# Shaping a minibinder against the Listeria antitoxin YezG

A helical tyrosine stands out among the many acidic residues of this site on YezG, an antitoxin from Listeria. The starting design, a 78-residue minibinder, met that tyrosine with both its N-terminus and its fourth strand.

Target sequence: MGDSKVDTTKMEELYQEIATEINMIIPEQWSEVLLYSEVEEHSDATFFYYYPMGKTTPIYSLDIEDIEGVDVEEVDNGLSNLSDLLRKLWNEFIVNKQEPWKSLNFTLNSKGKFNIQYSYEDLEKDGYDYVDRVAIWEYEKLNMLPKSTDVSAIELIENYKKKI

Starting design: MLLPPAIAKLLKEGKSAKDKNGKHFHAVKDGDKAIVYAFSAQDNKAFLEAFDNDDDNDPEAKLLRLLKKYVRQFTLYN

A model of the two together, with the target as the first chain:
């Protein structure tokens, strides 16, 4: 009599669909992608940054439409599909009677290797709103600092650093 | 996303709002969901200056293009 095993086939299919969609959205050769997602019953947010091949300055997913020659409607549709895939992944936890994650980090390299980290930490309860959470994520994952004129964002990052 | 109920209602109707912390929100209704663009007070000032100085003659396209450059995006359902 074998132990029961959680069937992860659908989640693994979703990981591959997510990676495929990201690759279809990006209009150039790239070396690394970092994706962030938050999903709740009545709200969600999904974005990524990518590094163009050989570059050290990442590109924000909402800025892809500004690249010369890019079809804006096609990118918008791709980003919408990507958000839907992350909500499907979140819903798979509910279908499998597992606690759904609060946020997700998905990294992907040009060789097709990916890593997924789920988080159940609720920064919102600590007073960090969505704009704050994105600024923190950009600092931690990309070493991005707020503009020097954005005093409130600078204080946010400095206060966050003191808590960790 | 925790929003004050009055702000959430305005955003679900595709309207703009400002919270007590100086964050600004602009929403575009898309069927039964709303695409929300959120930004700090500092980024809102830069956005308004960029909007006033941009000579694109299509105001809706200009608004959406410039919003995406200064904002964080999330979606509200219902």
């Amino acid at each position: 009599m074998g132990d029961s095993k959680v069937d992860t086939t659908k989640m693994e299919e979703l990981y591959q669909e997510i990676a495929t969609e990201i690759n279809m959205i990006i209009p150039e050769q790239w070396s690394e992608v970092l994706l962030y997602s938050e999903v709740e019953e009545h709200s969600d947010a999904t974005f990524f940054y990518y590094y163009p091949m050989g570059k050290t300055t990442p590109i924000y997913s909402l800025d892809i439409e500004d690249i010369e020659g890019v079809d804006v409607e096609e990118v918008d549709n791709g980003l919408s599909n990507l958000s839907d895939l992350l909500r499907k992944l979140w819903n798979e936890f509910i279908v499998n009677k597992q606690e759904p994650w609060k946020s997700l980090n998905f990294t992907l390299n040009s060789k097709g290797k990916f890593n997924i980290q789920y988080s159940y930490e609720d920064l919102e309860k600590d007073g960090y709103d969505y704009v704050d959470r994105v600024a923190i994520w950009e600092y931690e994952k990309l070493n991005m600092l707020p503009k020097s004129t954005d005093v409130s964002a600078i204080e946010l990052i400095e206060n966050y650093k003191k808590k960790i | 996303m925790l929003l004050p109920p009055a702000i959430a209602k305005l955003l679900k109707e595709g309207k703009s709002a400002k919270d007590k912390n100086g964050k600004h929100f602009h929403a575009v209704k898309d069927g039964d969901k709303a695409i929300v663009y959120a930004f700090s007070a500092q980024d809102n000032k830069a956005f308004l200056e960029a909007f006033d100085n941009d000579d694109d003659n299509d105001p809706e396209a200009k608004l959406l293009r410039l919003l995406k450059k200064y904002v964080r995006q999330f979606t509200l359902y219902n």

None of these binders was made or assayed, and all structures and outcomes were computed. Each round made a change to the template, the best design up to that point, which stayed in place unless the variant beat it.

## 1. Q42R

Binder Gln42, in the second helix, rested against target Thr149 and Asp150. Were the binder to take on Q42R, the predicted result would be weaker binding. The variant had no reliable pose. Arginine may have been too long for this spot, despite the nearby acid.

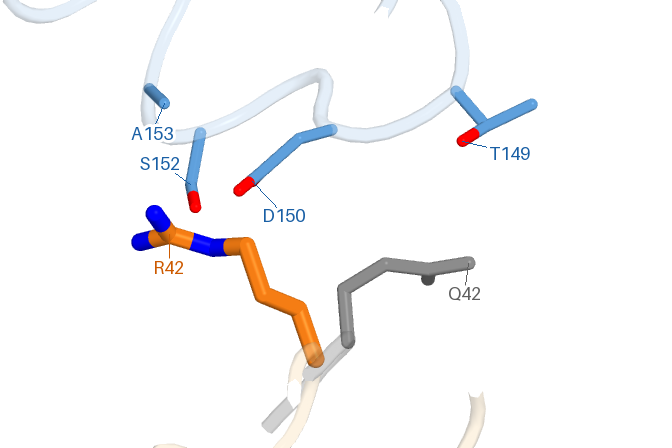
Q42R laid onto the template's pose, with the old side chain in gray, the new one in orange, and target Thr149, Asp150, Ser152 and Ala153 in blue. Here and below, any dashes link polar atoms that lie close in one sampled model; the text follows the consensus of the predictions, so the two can differ.

## 2. Q73L

On the binder's fourth strand, Gln73 touched target Leu62 and made a backbone hydrogen bond to the site's distinctive tyrosine, Tyr130. The model said Q73L weakened the interface. The new contacts were uncertain, but a hydrophobic neighbor was apparently not enough to favor leucine.

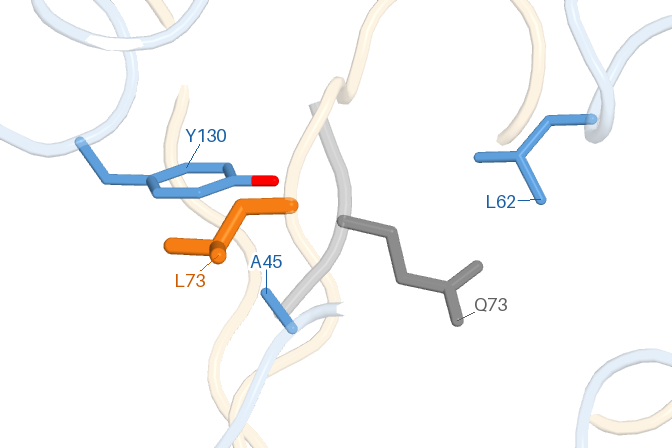
Q73L with target Ala45, Leu62 and Tyr130.

## 3. N78Y

The binder's C-terminal Asn78 only grazed target His42. Against the target, the N78Y variant was predicted to perform worse than the template. It could not be placed with confidence, and so faint an original contact did not explain the loss.

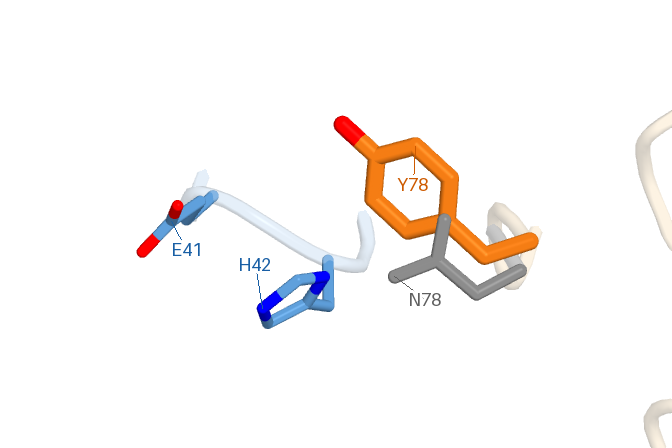
N78Y with target Glu41 and His42.

## 4. K23R

Binder Lys23, on the second strand, formed salt bridges with target Asp129 and Asp132 and leaned on Val131. With K23R, the computed result was a drop in binding. No dependable pose emerged. Since the charge was preserved, lysine's smaller tip probably fitted these acids better.

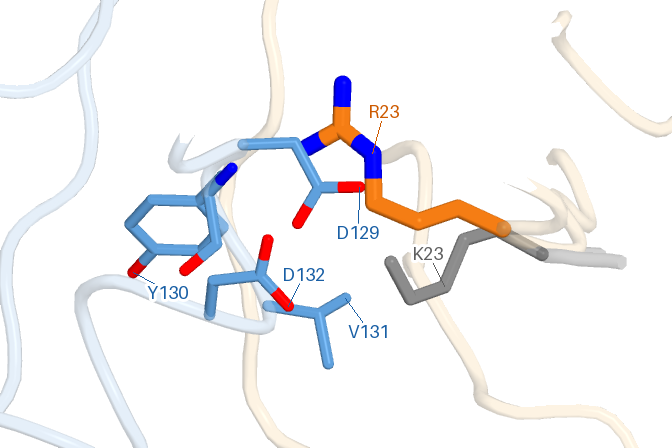
K23R laid onto the template's pose, with target Asp129, Tyr130, Val131 and Asp132.

## 5. L2K

Leu2, in the binder's N-terminal loop, lay against target Glu124 and made a backbone hydrogen bond to it. The model said L2K strengthened the interface, and the variant became the template. Lys2 kept the same contacts, so the gain plausibly came from placing a positive charge beside the glutamate.

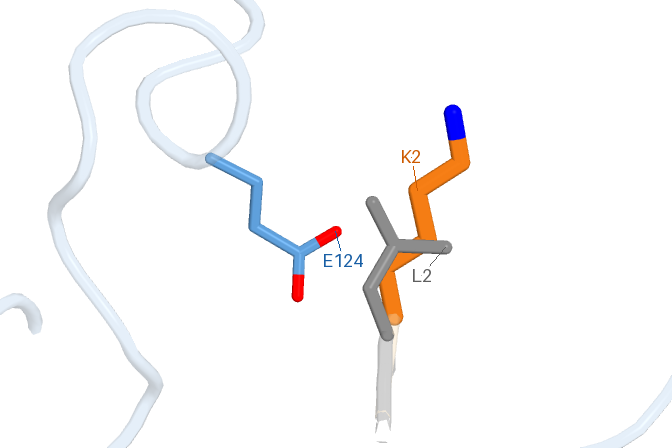
L2K with target Glu124.

## 6. K2D

K2D reversed the charge of the binder's new lysine next to target Glu124. The variant was predicted to perform far worse than the template. Its pose was unresolved, but the order at this position suggested electrostatics: positive lysine first, neutral leucine next, negative aspartate last.

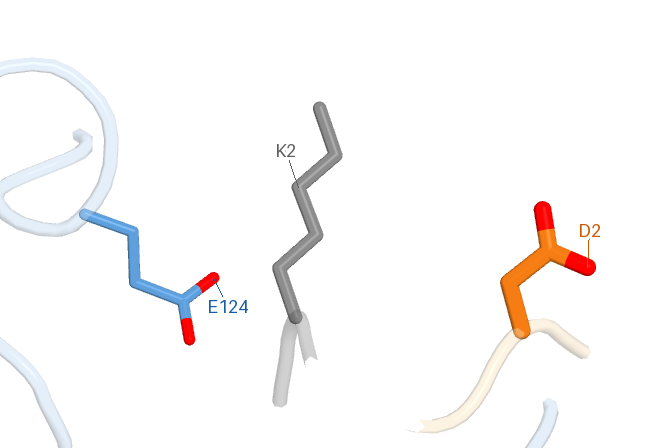
K2D laid onto the template's pose, with target Glu124.

## 7. M1K

Binder Met1 made backbone hydrogen bonds to target Glu40 and Ser43 and nestled against Ser43 and Tyr130. Were the binder to adopt M1K, a large loss of binding would be expected. The variant found no convincing placement. Even amid acids, this position seemed to need methionine's nonpolar packing more than a charge.

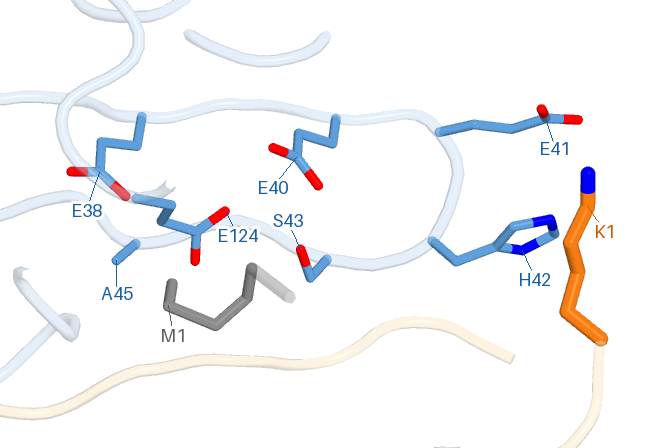
M1K laid onto the template's pose, with target residues including Glu38, Glu40, Ser43 and Glu124.

## 8. R72K

Arg72, on the binder's fourth strand, lay along target Tyr130 and Val134 and formed a salt bridge with Glu138. According to the model, R72K weakened the interface. The pose was uncertain, though lysine's shorter reach and lack of a flat guanidinium group could have made it harder to serve both ring and acid.

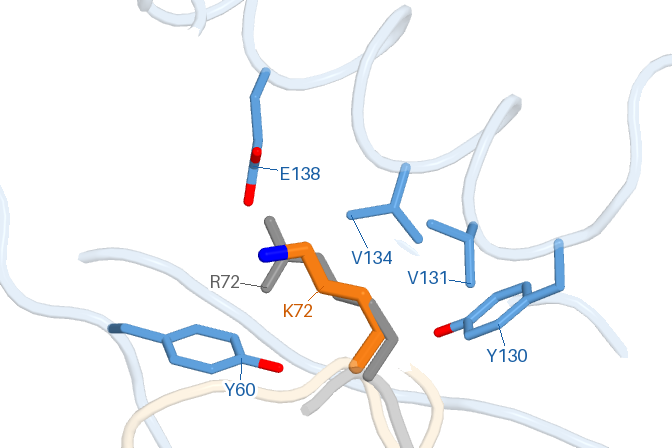
R72K with target Tyr60, Tyr130, Val131, Val134 and Glu138.

## 9. F74L

Binder Phe74, on the same strand, pressed against target Ala45 and Tyr130. The F74L variant fared far worse than the template in the prediction and had no trustworthy pose. Leucine is also hydrophobic, so the ring's size and flat face were probably what mattered.

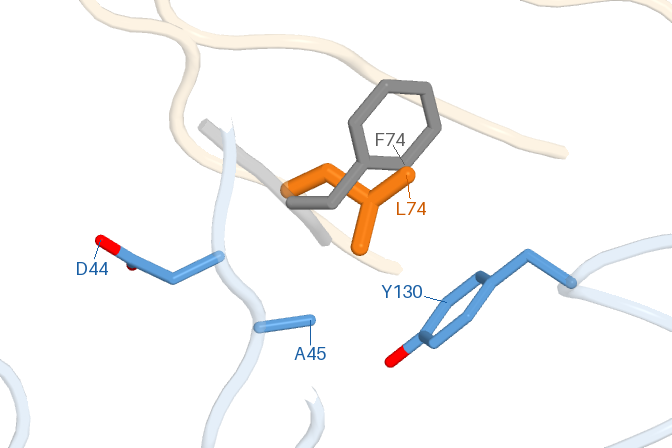
F74L with target Asp44, Ala45 and Tyr130.

## 10. S40L

Ser40, in a binder loop, just brushed target Val131. With S40L, the predicted result was a large loss of binding. No contacts could be assigned reliably. A bulkier side chain may have crowded the loop or altered its shape.

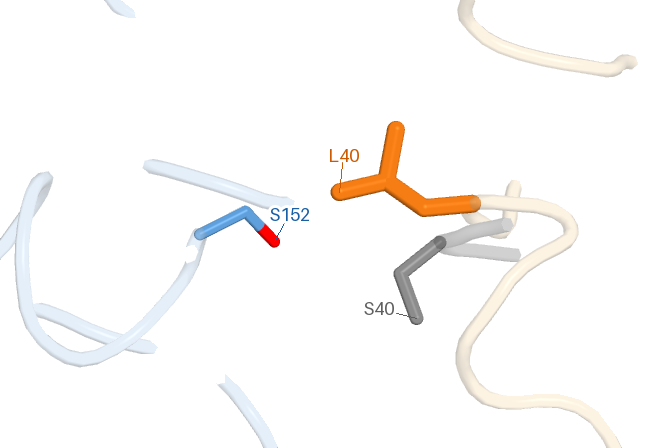
S40L laid onto the template's pose, with target Ser152.

## 11. L76I

Binder Leu76, on the fourth strand, made only glancing contact with target His42 and Ser43. The model said L76I weakened the interface, and it left the pose in doubt. Branching nearer the backbone might have disturbed the packing that positioned this strand.

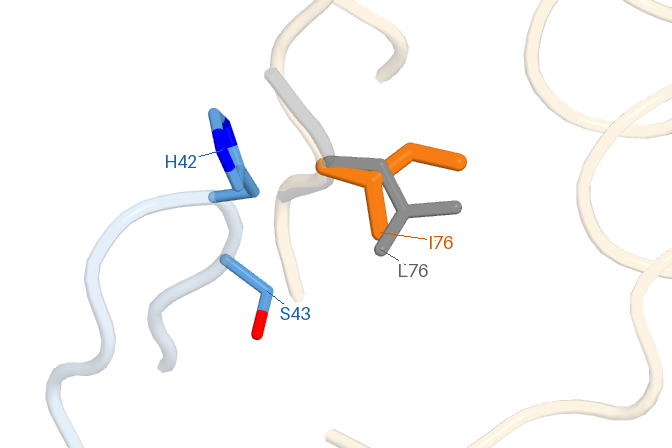
L76I with target His42 and Ser43.

## 12. S40D

S40D put an acid in place of binder Ser40, at the fringe of target Val131. Against the target, the variant was computed to perform far worse than the template, with no settled pose. Repulsion from the acidic surface was possible, but leucine's similar loss pointed to a need for serine's small size or its hydroxyl.

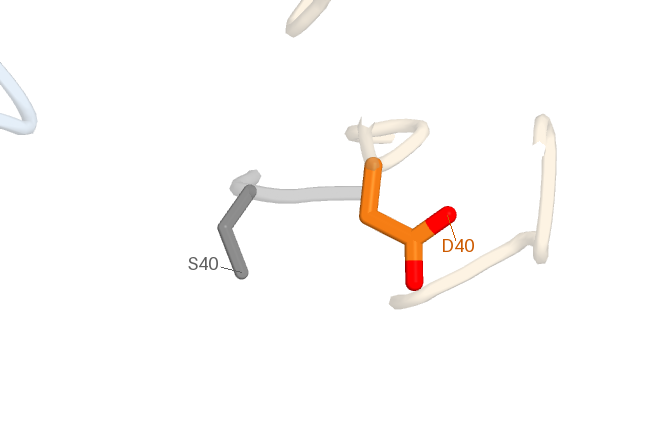
S40D laid onto the template's pose, with no target residue close enough to draw.

## 13. L76S

L76S made binder Leu76, lightly touching target His42 and Ser43, small and polar. Were the binder to carry it, a large loss of binding would be expected. The pose was again unreliable. Serine cost more than isoleucine, suggesting that hydrophobic bulk here supported the binder's own structure.

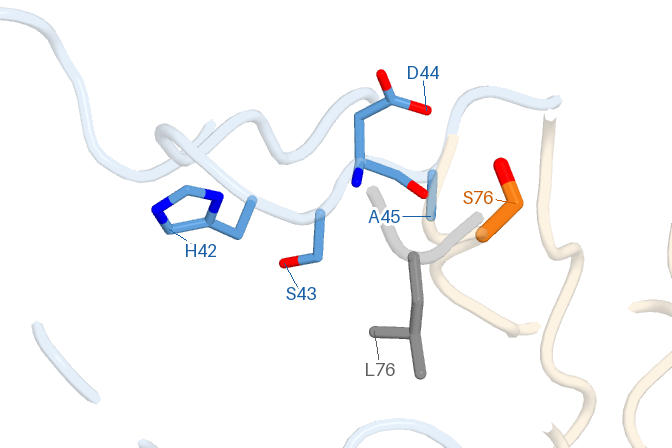
L76S laid onto the template's pose, with target His42, Ser43, Asp44 and Ala45.

## 14. Y77L

Binder Tyr77 paired backbone to backbone with target His42, hydrogen-bonded to Asp44, and lay across His42, Ser43, Asp44 and Arg87. The model said Y77L greatly weakened the interface. No firm pose remained. Leucine could in principle keep the backbone pairing, so the missing ring and hydroxyl were the likelier cause.

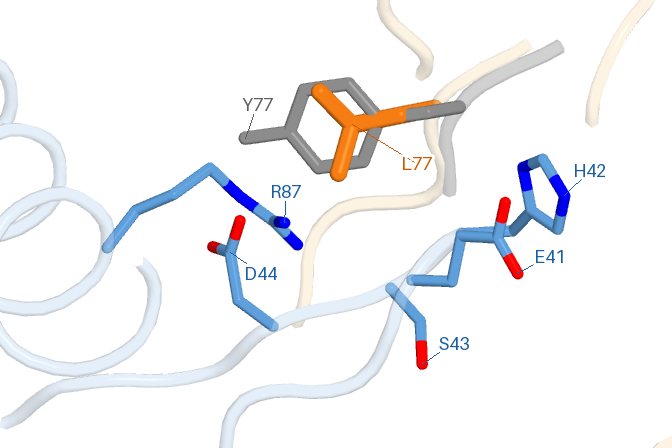
Y77L with target Glu41, His42, Ser43, Asp44 and Arg87.

## 15. F25Y

Phe25, on the binder's second strand, had no consistent contact with the target. The F25Y variant was predicted to perform far better than the template and replaced it. Tyr25 just reached target Asp129. Its hydroxyl may have suited that polar edge, although so light a touch did not explain the size of the gain.

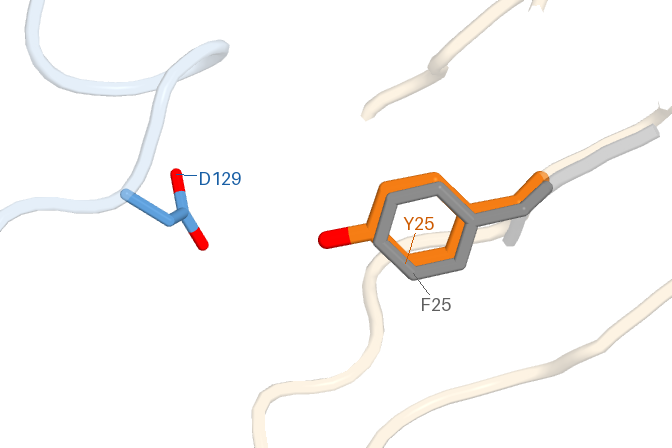
F25Y with target Asp129.

## 16. K12R

Binder Lys12, in the first helix, made no lasting contact with the target. With K12R, predicted binding was about the same, and the template kept lysine. Arg12 skimmed target His42, apparently too lightly to matter.

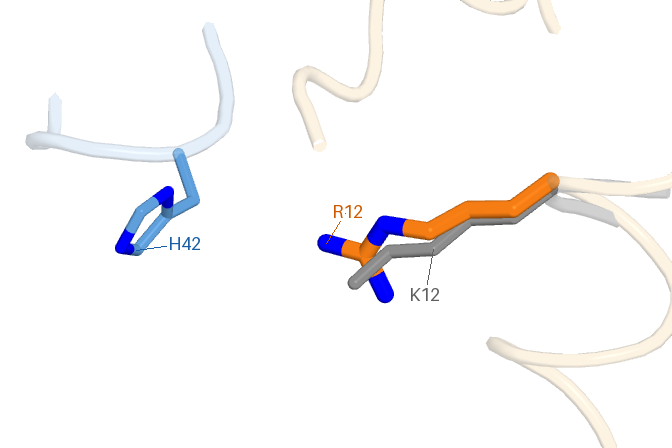
K12R with target His42.

## 17. D43E

Asp43, in the binder's second helix, sat near the like charge of target Asp150. The model said D43E strengthened the interface, and the change was carried forward. Glu43 remained near Asp150, while binder Arg72 lost its salt bridge to target Glu138 and binder Asn78 lost a backbone hydrogen bond to target His42. The longer side chain might have eased the repulsion, but the contacts did not account for the gain.

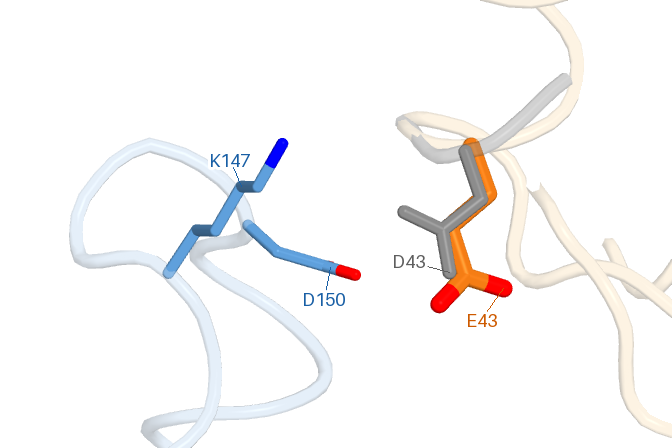
D43E with target Lys147 and Asp150.

## 18. V71G

Binder Val71, in the loop before the fourth strand, made a backbone hydrogen bond to target Tyr60. The V71G variant was predicted to outperform the template and was kept. Gly71 hardly met Tyr60, but binder Arg72 regained its salt bridge to target Glu138, and binder Lys2 recovered a lapsed backbone hydrogen bond to target Glu124. Glycine's flexibility may have let the neighboring strand settle better.

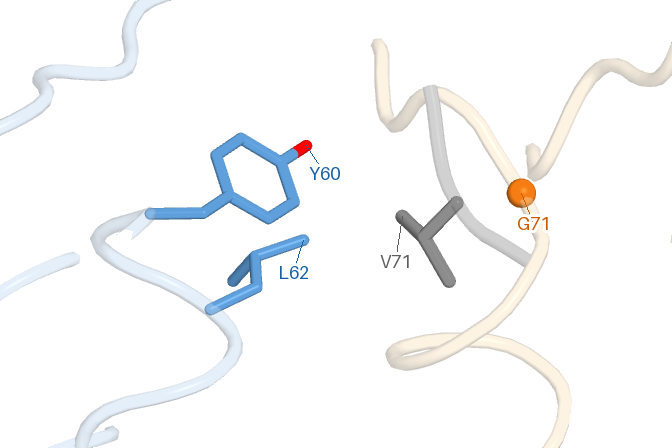
V71G with target Tyr60 and Leu62.

## The resulting design

The best design carried L2K+F25Y+D43E+V71G. It was predicted to bind far better than the start, with a confidently modelled interface.

Final sequence: MKLPPAIAKLLKEGKSAKDKNGKHYHAVKDGDKAIVYAFSAQENKAFLEAFDNDDDNDPEAKLLRLLKKYGRQFTLYN

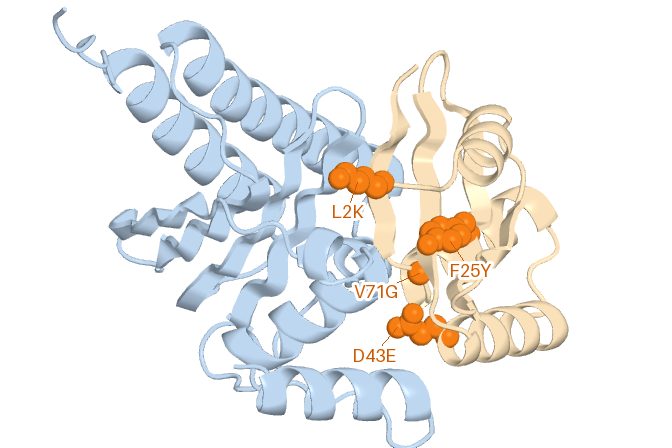
The whole final complex, with the target in pale blue, the binder in pale orange, and side chains that differ from the start as orange spheres.

## What YezG wants from a binder

The predictions favored an interface built on the binder's fourth strand, with Thr75 and Tyr77 pairing with the backbone of target Asp44 and His42. They preferred aromatic rings at binder positions 74 and 77, glutamine at 73, and arginine at 72 to span target Tyr130 and Glu138. Binder Met1 added nonpolar packing against the same tyrosine.

Around this core, binder lysines met target acids: Lys2 beside Glu124, Lys23 with Asp129 and Asp132, and Lys68, which was never varied, with Glu65 and Asp76. At the binder's edges, the predictions favored Tyr25, Gln42, Glu43 and Gly71, along with a small Ser40, which hydrogen-bonded to target Asp150 in the final model.

The changes to avoid most, by predicted cost, were an acid at binder position 2, lysine at 1, leucine in place of either interface ring, leucine or aspartate at 40, and serine at 76. Even the conservative K23R, R72K and L76I were disfavored, which suggested that side-chain shape mattered here alongside charge and hydrophobicity.